Student: The site on this Salmonella enterica I membrane protein, possibly just one domain of it, is mostly helical and mixes greasy side chains with charged and polar ones. How can a nanobody cover the former without leaving the latter short of partners?

The target sequence is: MRLIFQVMTFLNFGVSGNQRDKLRAGIYLLGVEDATEKKLWCGYDLFKTLTLNEIVYVSLKNKTNEELNSRAAELIINKLIEYPCNI

The starting nanobody is: EVQLVESGGGTVQPGGSLRLSCEVSGTSVSSAAVGWDRQAPGKQRELVATIYINGLLNYADSVKGRFAISRDKDKNTVYLEMNNLKPEDTAVYYCDVARFQGDGFGYSHSWGQGTQVTVSS

Predicted starting complex, target first:
């Protein structure tokens, strides 16, 4: 069986009163960022971790029900690619 | 406890201007991500503008060049200057404050009650 981590789950873990859930969301986000930075987008030299995570969370907070059921990594990457590699 | 009080809404004609204010207590506007969302009747809530903790600004495409967000640390207030208003800007505008944990792995956020902006001719 394959499990996908939905946007709704990612956001719910991020606001959870439970620190373990917040850690899970944070590690998921870091994994997506680490796997794609310098390949699809560039931002580690431009932004501190907190700012980058603010950008991602703020971009996801007003998604439609359809988007909330999407893969979190897809929507995260869609925001991150707004910060391209080079110039 | 974070509390937010919006003000400055009203009715204006197309092309008019308004300035929204959001007084924040319980946290500093310079140590949180602050911004404005809006919701028109029958529409989904949408992001209008954000100031991130480091001062970076972000605007929805539909308001770029017309709206300007700012914050005043001394008054602990967030502003939205709205110029060249259009009927499609009609909505309830909500102030939003998001506080992040130092490691960036979690957040909480608060909204105000909203202030009505109506653009009609």
């Amino acid at each position: 069986m394959r499990l996908i981590f939905q946007v709704m789950t990612f956001l719910n873990f991020g606001v959870s009163g439970n620190q373990r859930d917040k850690l899970r969301a944070g590690i998921y986000l870091l994994g997506v960022e680490d796997a794609t930075e310098k390949k699809l987008w560039c931002g580690y030299d431009l932004f501190k971790t907190l700012t980058l995570n603010e950008i991602v969370y703020v971009s996801l907070k007003n998604k439609t029900n359809e988007e909330l059921n999407s893969r979190a990594a897809e929507l995260i990457i869609n925001k991150l690619i707004e910060y391209p590699c080079n110039i | 406890e974070v509390q937010l009080v919006e003000s400055g809404g009203g009715t204006v004609q197309p092309g008019g201007s308004l300035r929204l204010s959001c007084e924040v207590s319980g946290t500093s506007v310079s140590s949180a991500a602050v911004g404005w969302d809006r919701q028109a009747p029958g529409k989904q809530r949408e992001l209008v503008a954000t100031i991130y903790i480091n001062g970076l600004l972000n605007y929805a495409d539909s308001v770029k060049g017309r709206f300007a967000i700012s914050r005043d640390k001394d008054k602990n207030t967030v502003y939205l200057e709205m110029n060249n208003l259009k009927p499609e800007d009609t909505a309830v505008y909500y102030c939003d404050v998001a506080r992040f944990q130092g490691d960036g792995f979690g957040y909480s956020h608060s909204w105000g009650q909203g202030t009505q902006v109506t653009v009609s001719s």

Tutor: Each mutation tests that balance against the working design, the best one so far. Every structure here, and every verdict on whether binding rises, falls or holds, comes from computation rather than measurement. Numbering runs sequentially along each chain, without an antibody scheme.

Student: The first round is Q101N, in the binder's CDR3. What happens?

Tutor: The modelled interaction gets weaker. Gln101 hydrogen-bonds to the target's Lys22, while the asparagine variant has no reliable pose. The amide is retained on a shorter stalk, so reach may matter.

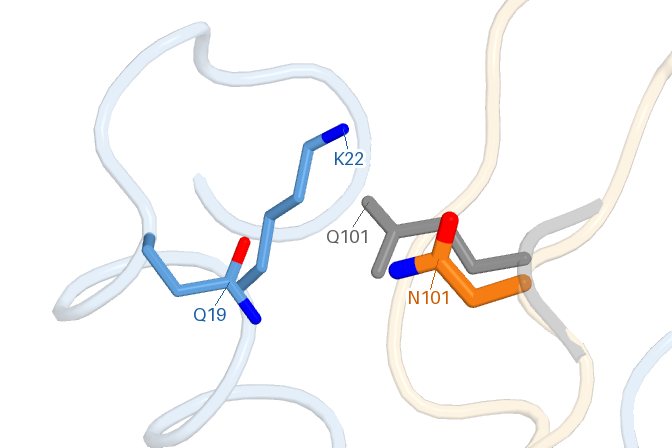
Q101N beside the target's Gln19 and Lys22, with the old side chain gray, the new one orange and target residues blue. Only one of the repeated predictions is pictured each time, with dashes for its possible hydrogen bonds; some don't hold up in repeat predictions, and the text doesn't count them.

Student: And F105L, further along that loop?

Tutor: It underperforms in silico. Phe105 lies against the target's helical Leu23 and Gly26, and with leucine the placement becomes uncertain. Glycine leaves a flat patch on a helix, which a broad ring probably covers better than a branched chain.

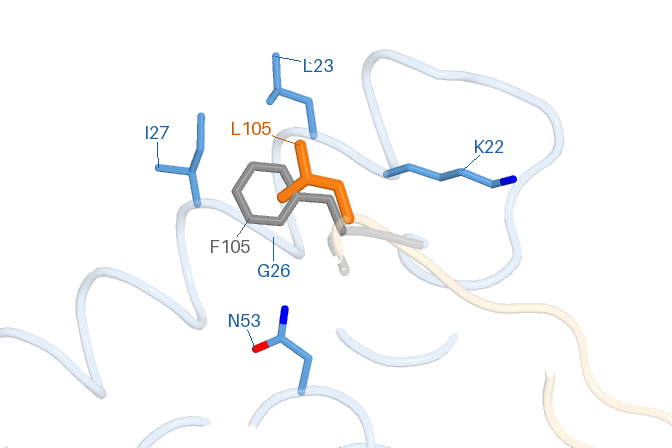
F105L with the target's Lys22, Leu23, Gly26, Ile27 and Asn53.

Student: What does Y52N do in CDR2?

Tutor: That variant is far less likely to bind, by the model. Tyr52 rests on the target's Glu54, Ile55 and Val58, spanning a turn of helix. Asparagine yields no trustworthy pose, plausibly because a small amide cannot cover that largely nonpolar surface.

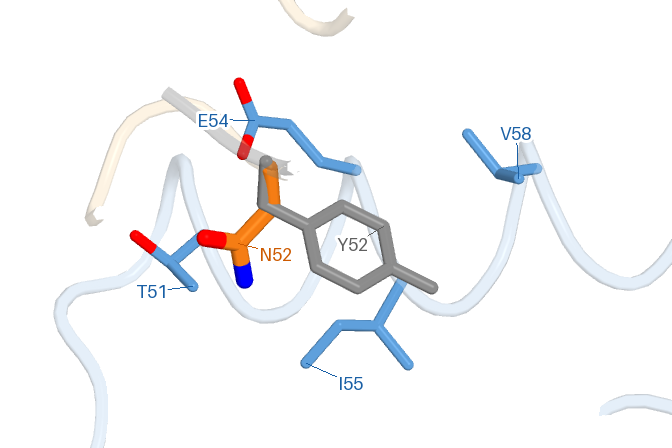
Y52N laid onto the earlier pose, with the target's Thr51, Glu54, Ile55 and Val58.

Student: Suppose the binder's position 101 takes a charge, with Q101D.

Tutor: The modelled interaction weakens, and the pose is uncertain. Aspartate could in principle replace glutamine's hydrogen bond to the target's Lys22 with a salt bridge. But it is as short as asparagine, which again suggests that length counts.

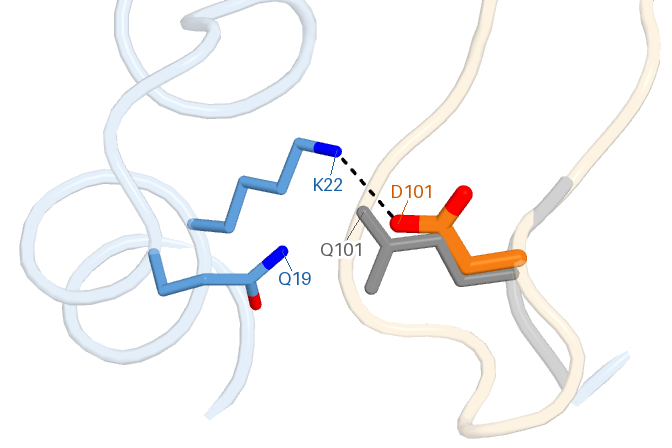
Q101D near the target's Gln19 and Lys22.

Student: How about F100D, next door in CDR3?

Tutor: It underperforms badly in silico. Phe100 nestles among the target's Leu50, Asn53, Glu54 and Tyr57, whereas the aspartate variant cannot be placed with confidence. Removing the ring and putting a negative charge near that glutamate could both contribute.

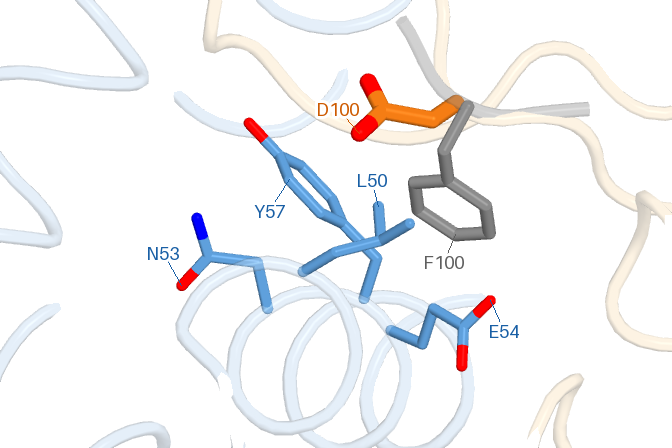
F100D laid onto the earlier pose, with the target's Leu50, Asn53, Glu54 and Tyr57.

Student: What comes of Y52P in CDR2?

Tutor: The modelled interaction is much weaker, with no dependable pose. Proline is largely nonpolar, but its compact ring probably cannot reach across the target's Glu54, Ile55 and Val58 as tyrosine does. It may also strain the binder's backbone.

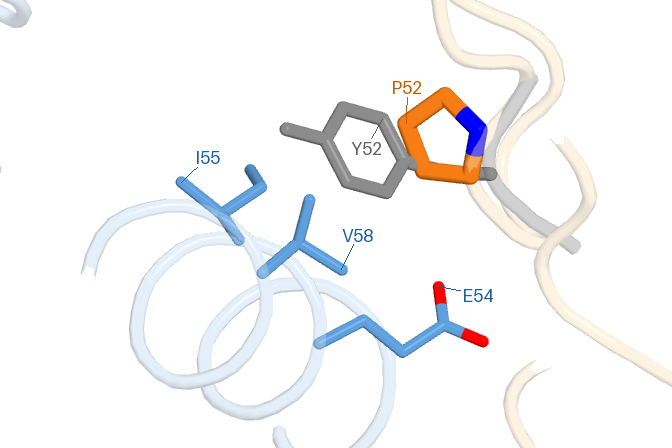
Y52P laid onto the earlier pose, with the target's Glu54, Ile55 and Val58.

Student: Next is D96W, at the base of CDR3.

Tutor: This one is more likely to bind, by the model, and becomes the working design. Asp96 forms a salt bridge with the target's Lys61; tryptophan instead leans on that lysine and on Val58 of the same helix. Lysine has a long hydrocarbon stem, so the added nonpolar contact apparently outweighs the lost charge pair.

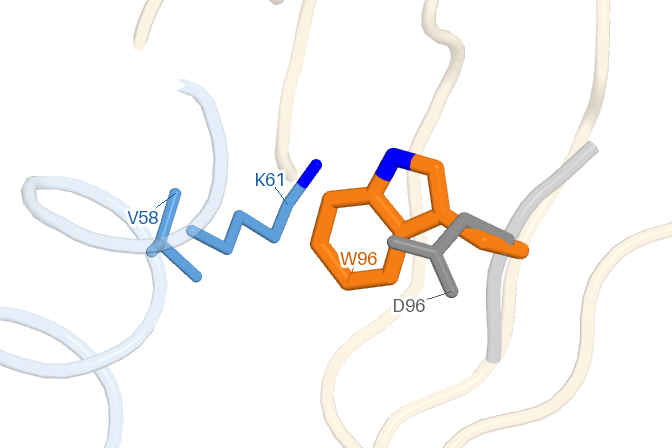
D96W with the target's Val58 and Lys61.

Student: With Trp96 in the binder, what about Y52D?

Tutor: It falls far behind in silico, and no convincing pose emerges. Tyrosine's coverage of the target's Glu54, Ile55 and Val58 is presumably missed again, and repulsion between aspartate and the glutamate may add to the cost.

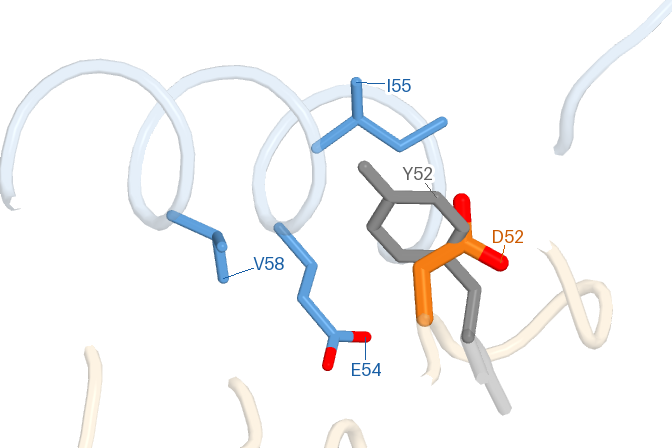
Y52D with the target's Glu54, Ile55 and Val58.

Student: And Y52T at the same spot?

Tutor: By the model, binding is much less likely, and the pose is unresolved. Threonine keeps a hydroxyl but offers little surface to the target's Ile55 and Val58. Every replacement so far is smaller and nonaromatic, which points to the ring as the missing feature.

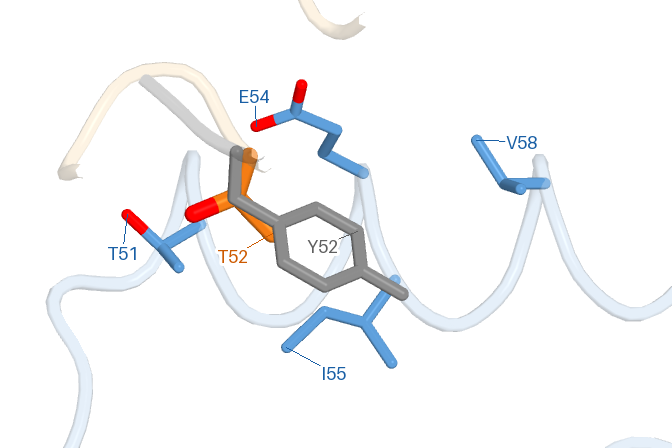
Y52T with the target's Thr51, Glu54, Ile55 and Val58.

Student: What does N54Q do, also in CDR2?

Tutor: The modelled interaction gets much stronger, and the mutation joins Trp96 in the working design. The binder's Asn54 only grazes the target's Thr51. Glutamine sits against that threonine, hydrogen-bonds to it, and also bonds to the backbone of Leu46 and Lys48 in a target loop. The extra methylene seems to bring the amide within range of exposed backbone groups.

Other contacts shift too, so the gain may not be wholly local. The binder's Phe105 leaves the target's Leu23 and Gly26 for Phe10 and Ala25, adding a backbone-to-backbone hydrogen bond with Lys22. The binder's framework Gln44 loses touch with the target's Thr64.

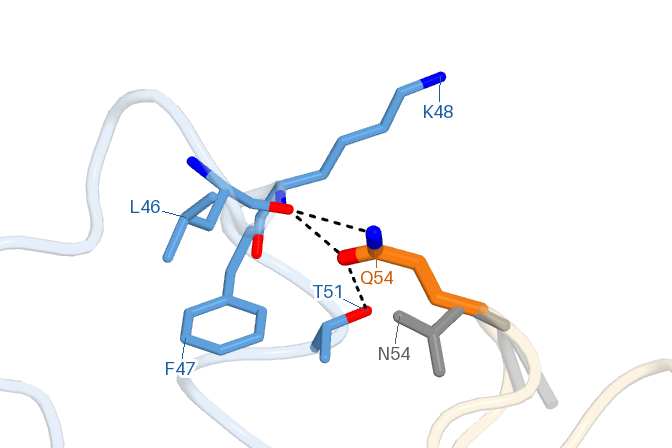
N54Q with the target's Leu46, Phe47, Lys48 and Thr51.

Student: Then comes N58E, further along CDR2.

Tutor: It outperforms the working design in silico and is carried forward. The binder's Asn58 hardly reaches the target's Lys79, but glutamate forms a salt bridge with it and hydrogen-bonds to the target's Tyr83. Added length and a complementary charge probably both help. The binder's Gln44 also regains the target's Thr64.

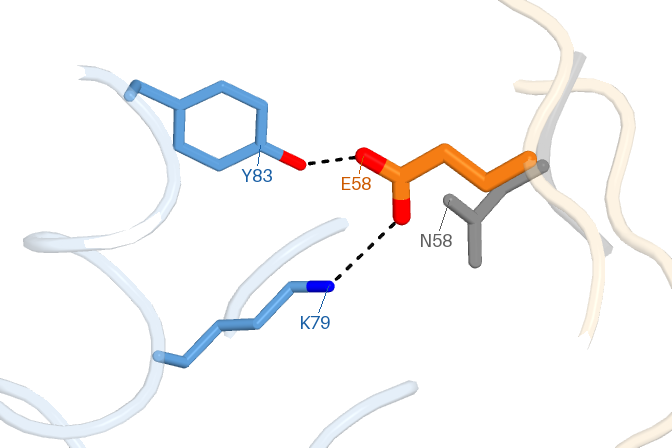
N58E with the target's Lys79 and Tyr83.

Student: What if the binder's position 54 changes again, with Q54L?

Tutor: The modelled interaction becomes weaker. Leucine touches the target's Lys48, but gives up glutamine's hydrogen bonds to Leu46, Lys48 and Thr51, and its packing against Thr51 and, by now, Phe47. Elsewhere, the binder's Tyr107 gains packing with the target's Leu11, while the binder's Ala33 loses a backbone hydrogen bond to the target's Glu54. Similar bulk without the amide seems insufficient here.

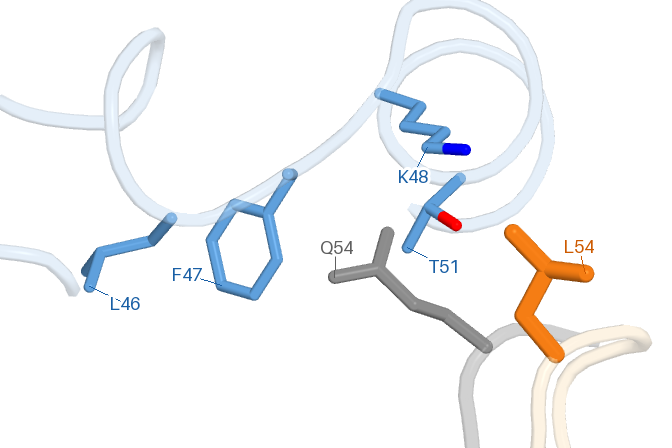
Q54L with the target's Leu46, Phe47, Lys48 and Thr51.

Student: How does A33I fare in CDR1?

Tutor: It is far less likely to bind, by the model. Ala33 sits against the target's Glu54 and hydrogen-bonds to it through the backbone. Isoleucine touches both that glutamate and the target's Val58, but the bond disappears. So do the binder's contacts from Gln44 to Thr64 and Gln54 to Phe47, and its Gly104 backbone bond to Asn53. Such scattered losses suggest that the branched side chain wedges the partners out of alignment.

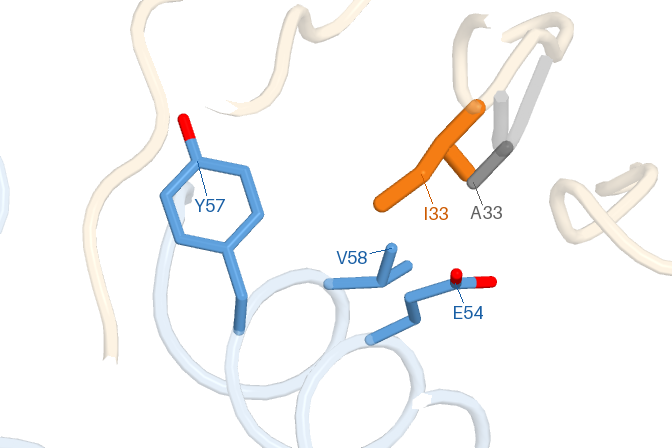
A33I with the target's Glu54, Tyr57 and Val58.

Student: And L56I, back in CDR2?

Tutor: The two perform about equally in silico, so the working design keeps leucine. Either isomer rests on Phe47 in the target's loop, although the binder's Gln54 loses its own contact with that ring. The exact branching appears to matter little.

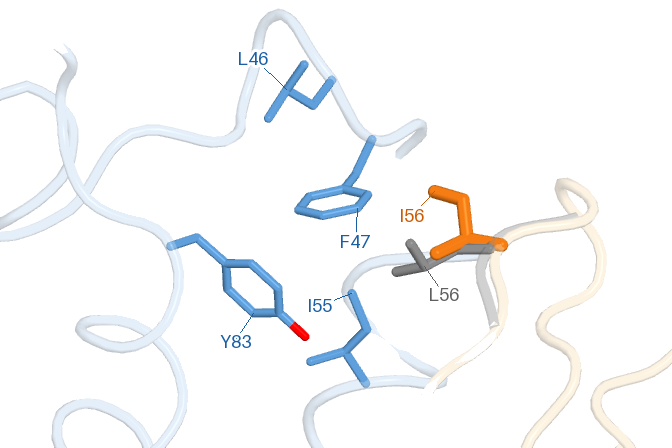
L56I with the target's Leu46, Phe47, Ile55 and Tyr83.

Student: What about A32S in CDR1?

Tutor: The modelled interaction is essentially unchanged, and alanine stays. Both side chains merely brush the target's Glu54, and the added hydroxyl finds no evident partner on the target.

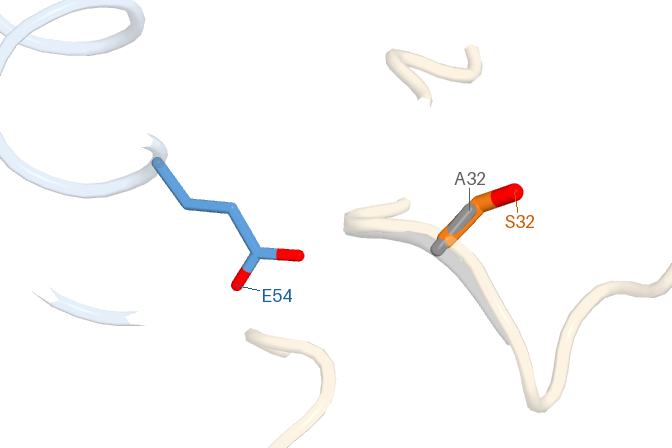
A32S beside the target's Glu54.

Student: What is the effect of Y107T in CDR3?

Tutor: By the model, it is less likely to bind. Tyr107 covers the target's Gly14, Val15 and Tyr57 and hydrogen-bonds to the backbone of Leu11. Threonine retains the Tyr57 contact and a main-chain bond with Gly14, but loses the rest, while the binder's Phe105 slips off the target's Val56. The ring likely supplies both coverage and the reach that its hydroxyl needs.

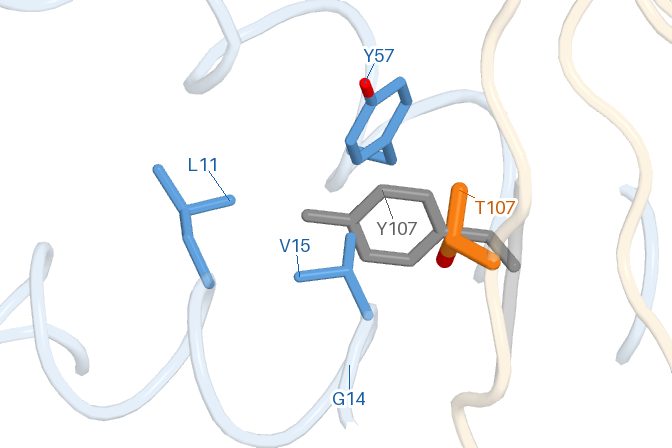
Y107T with the target's Leu11, Gly14, Val15 and Tyr57.

Student: How does Y52N behave in the present working design?

Tutor: It underperforms by a wide margin in silico, again without a credible pose. The binder's new contacts elsewhere apparently cannot make up for removing tyrosine from the target's Glu54, Ile55 and Val58.

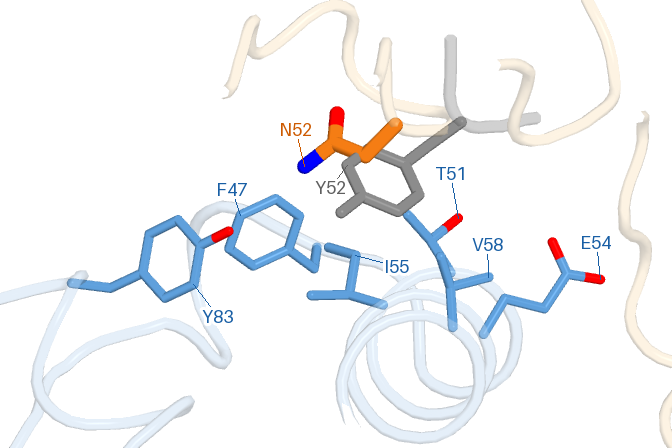
Y52N with the target's Phe47, Thr51, Glu54, Ile55, Val58 and Tyr83.

Student: Which design is best overall?

Tutor: The one carrying D96W/N54Q/N58E. It far outperforms the starting nanobody in silico, and its interface is predicted with confidence.

Its sequence is: EVQLVESGGGTVQPGGSLRLSCEVSGTSVSSAAVGWDRQAPGKQRELVATIYIQGLLEYADSVKGRFAISRDKDKNTVYLEMNNLKPEDTAVYYCWVARFQGDGFGYSHSWGQGTQVTVSS

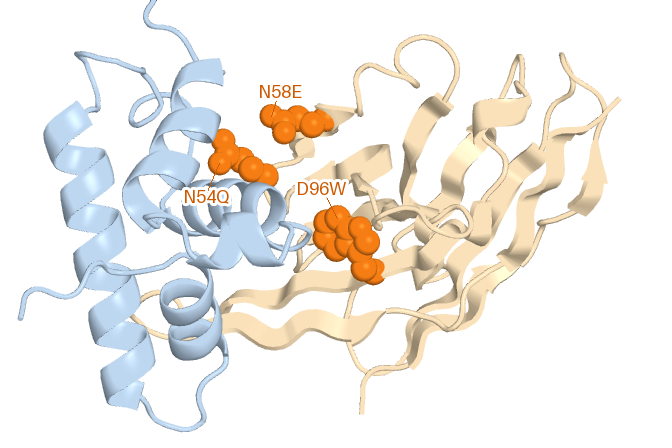
The whole final complex, with the target pale blue, the binder pale orange and side chains that differ from the start as orange spheres.

Student: So what does this target want from a binder?

Tutor: The predictions favor aromatic rings over its helices. The binder's Tyr52, Phe100 and Trp96 cover the target's helix from Leu50 to Lys61. The binder's Phe105 and Tyr107 link the target's Tyr57 to its earlier helical stretches, near Phe10, Gly14 and Ala25.

Around those rings, they favor polar side chains long enough to meet a partner: the binder's Gln54 for the target's Thr51 and nearby loop backbone, and the binder's Glu58 for the target's Lys79 and Tyr83. The binder's framework Asp37 still pairs with the target's Lys61. Binder position 33 does best kept small, while 56 accepts leucine or isoleucine and 32 accepts alanine or serine.

They argue against shrinking the binder's rings, above all at 52 and 100, against adding bulk at 33, and against trading the amide at 54 for leucine. Shortening the binder's Gln101 is also disfavored, though that evidence comes from the starting design and its bond to the target's Lys22 is absent from the final pose.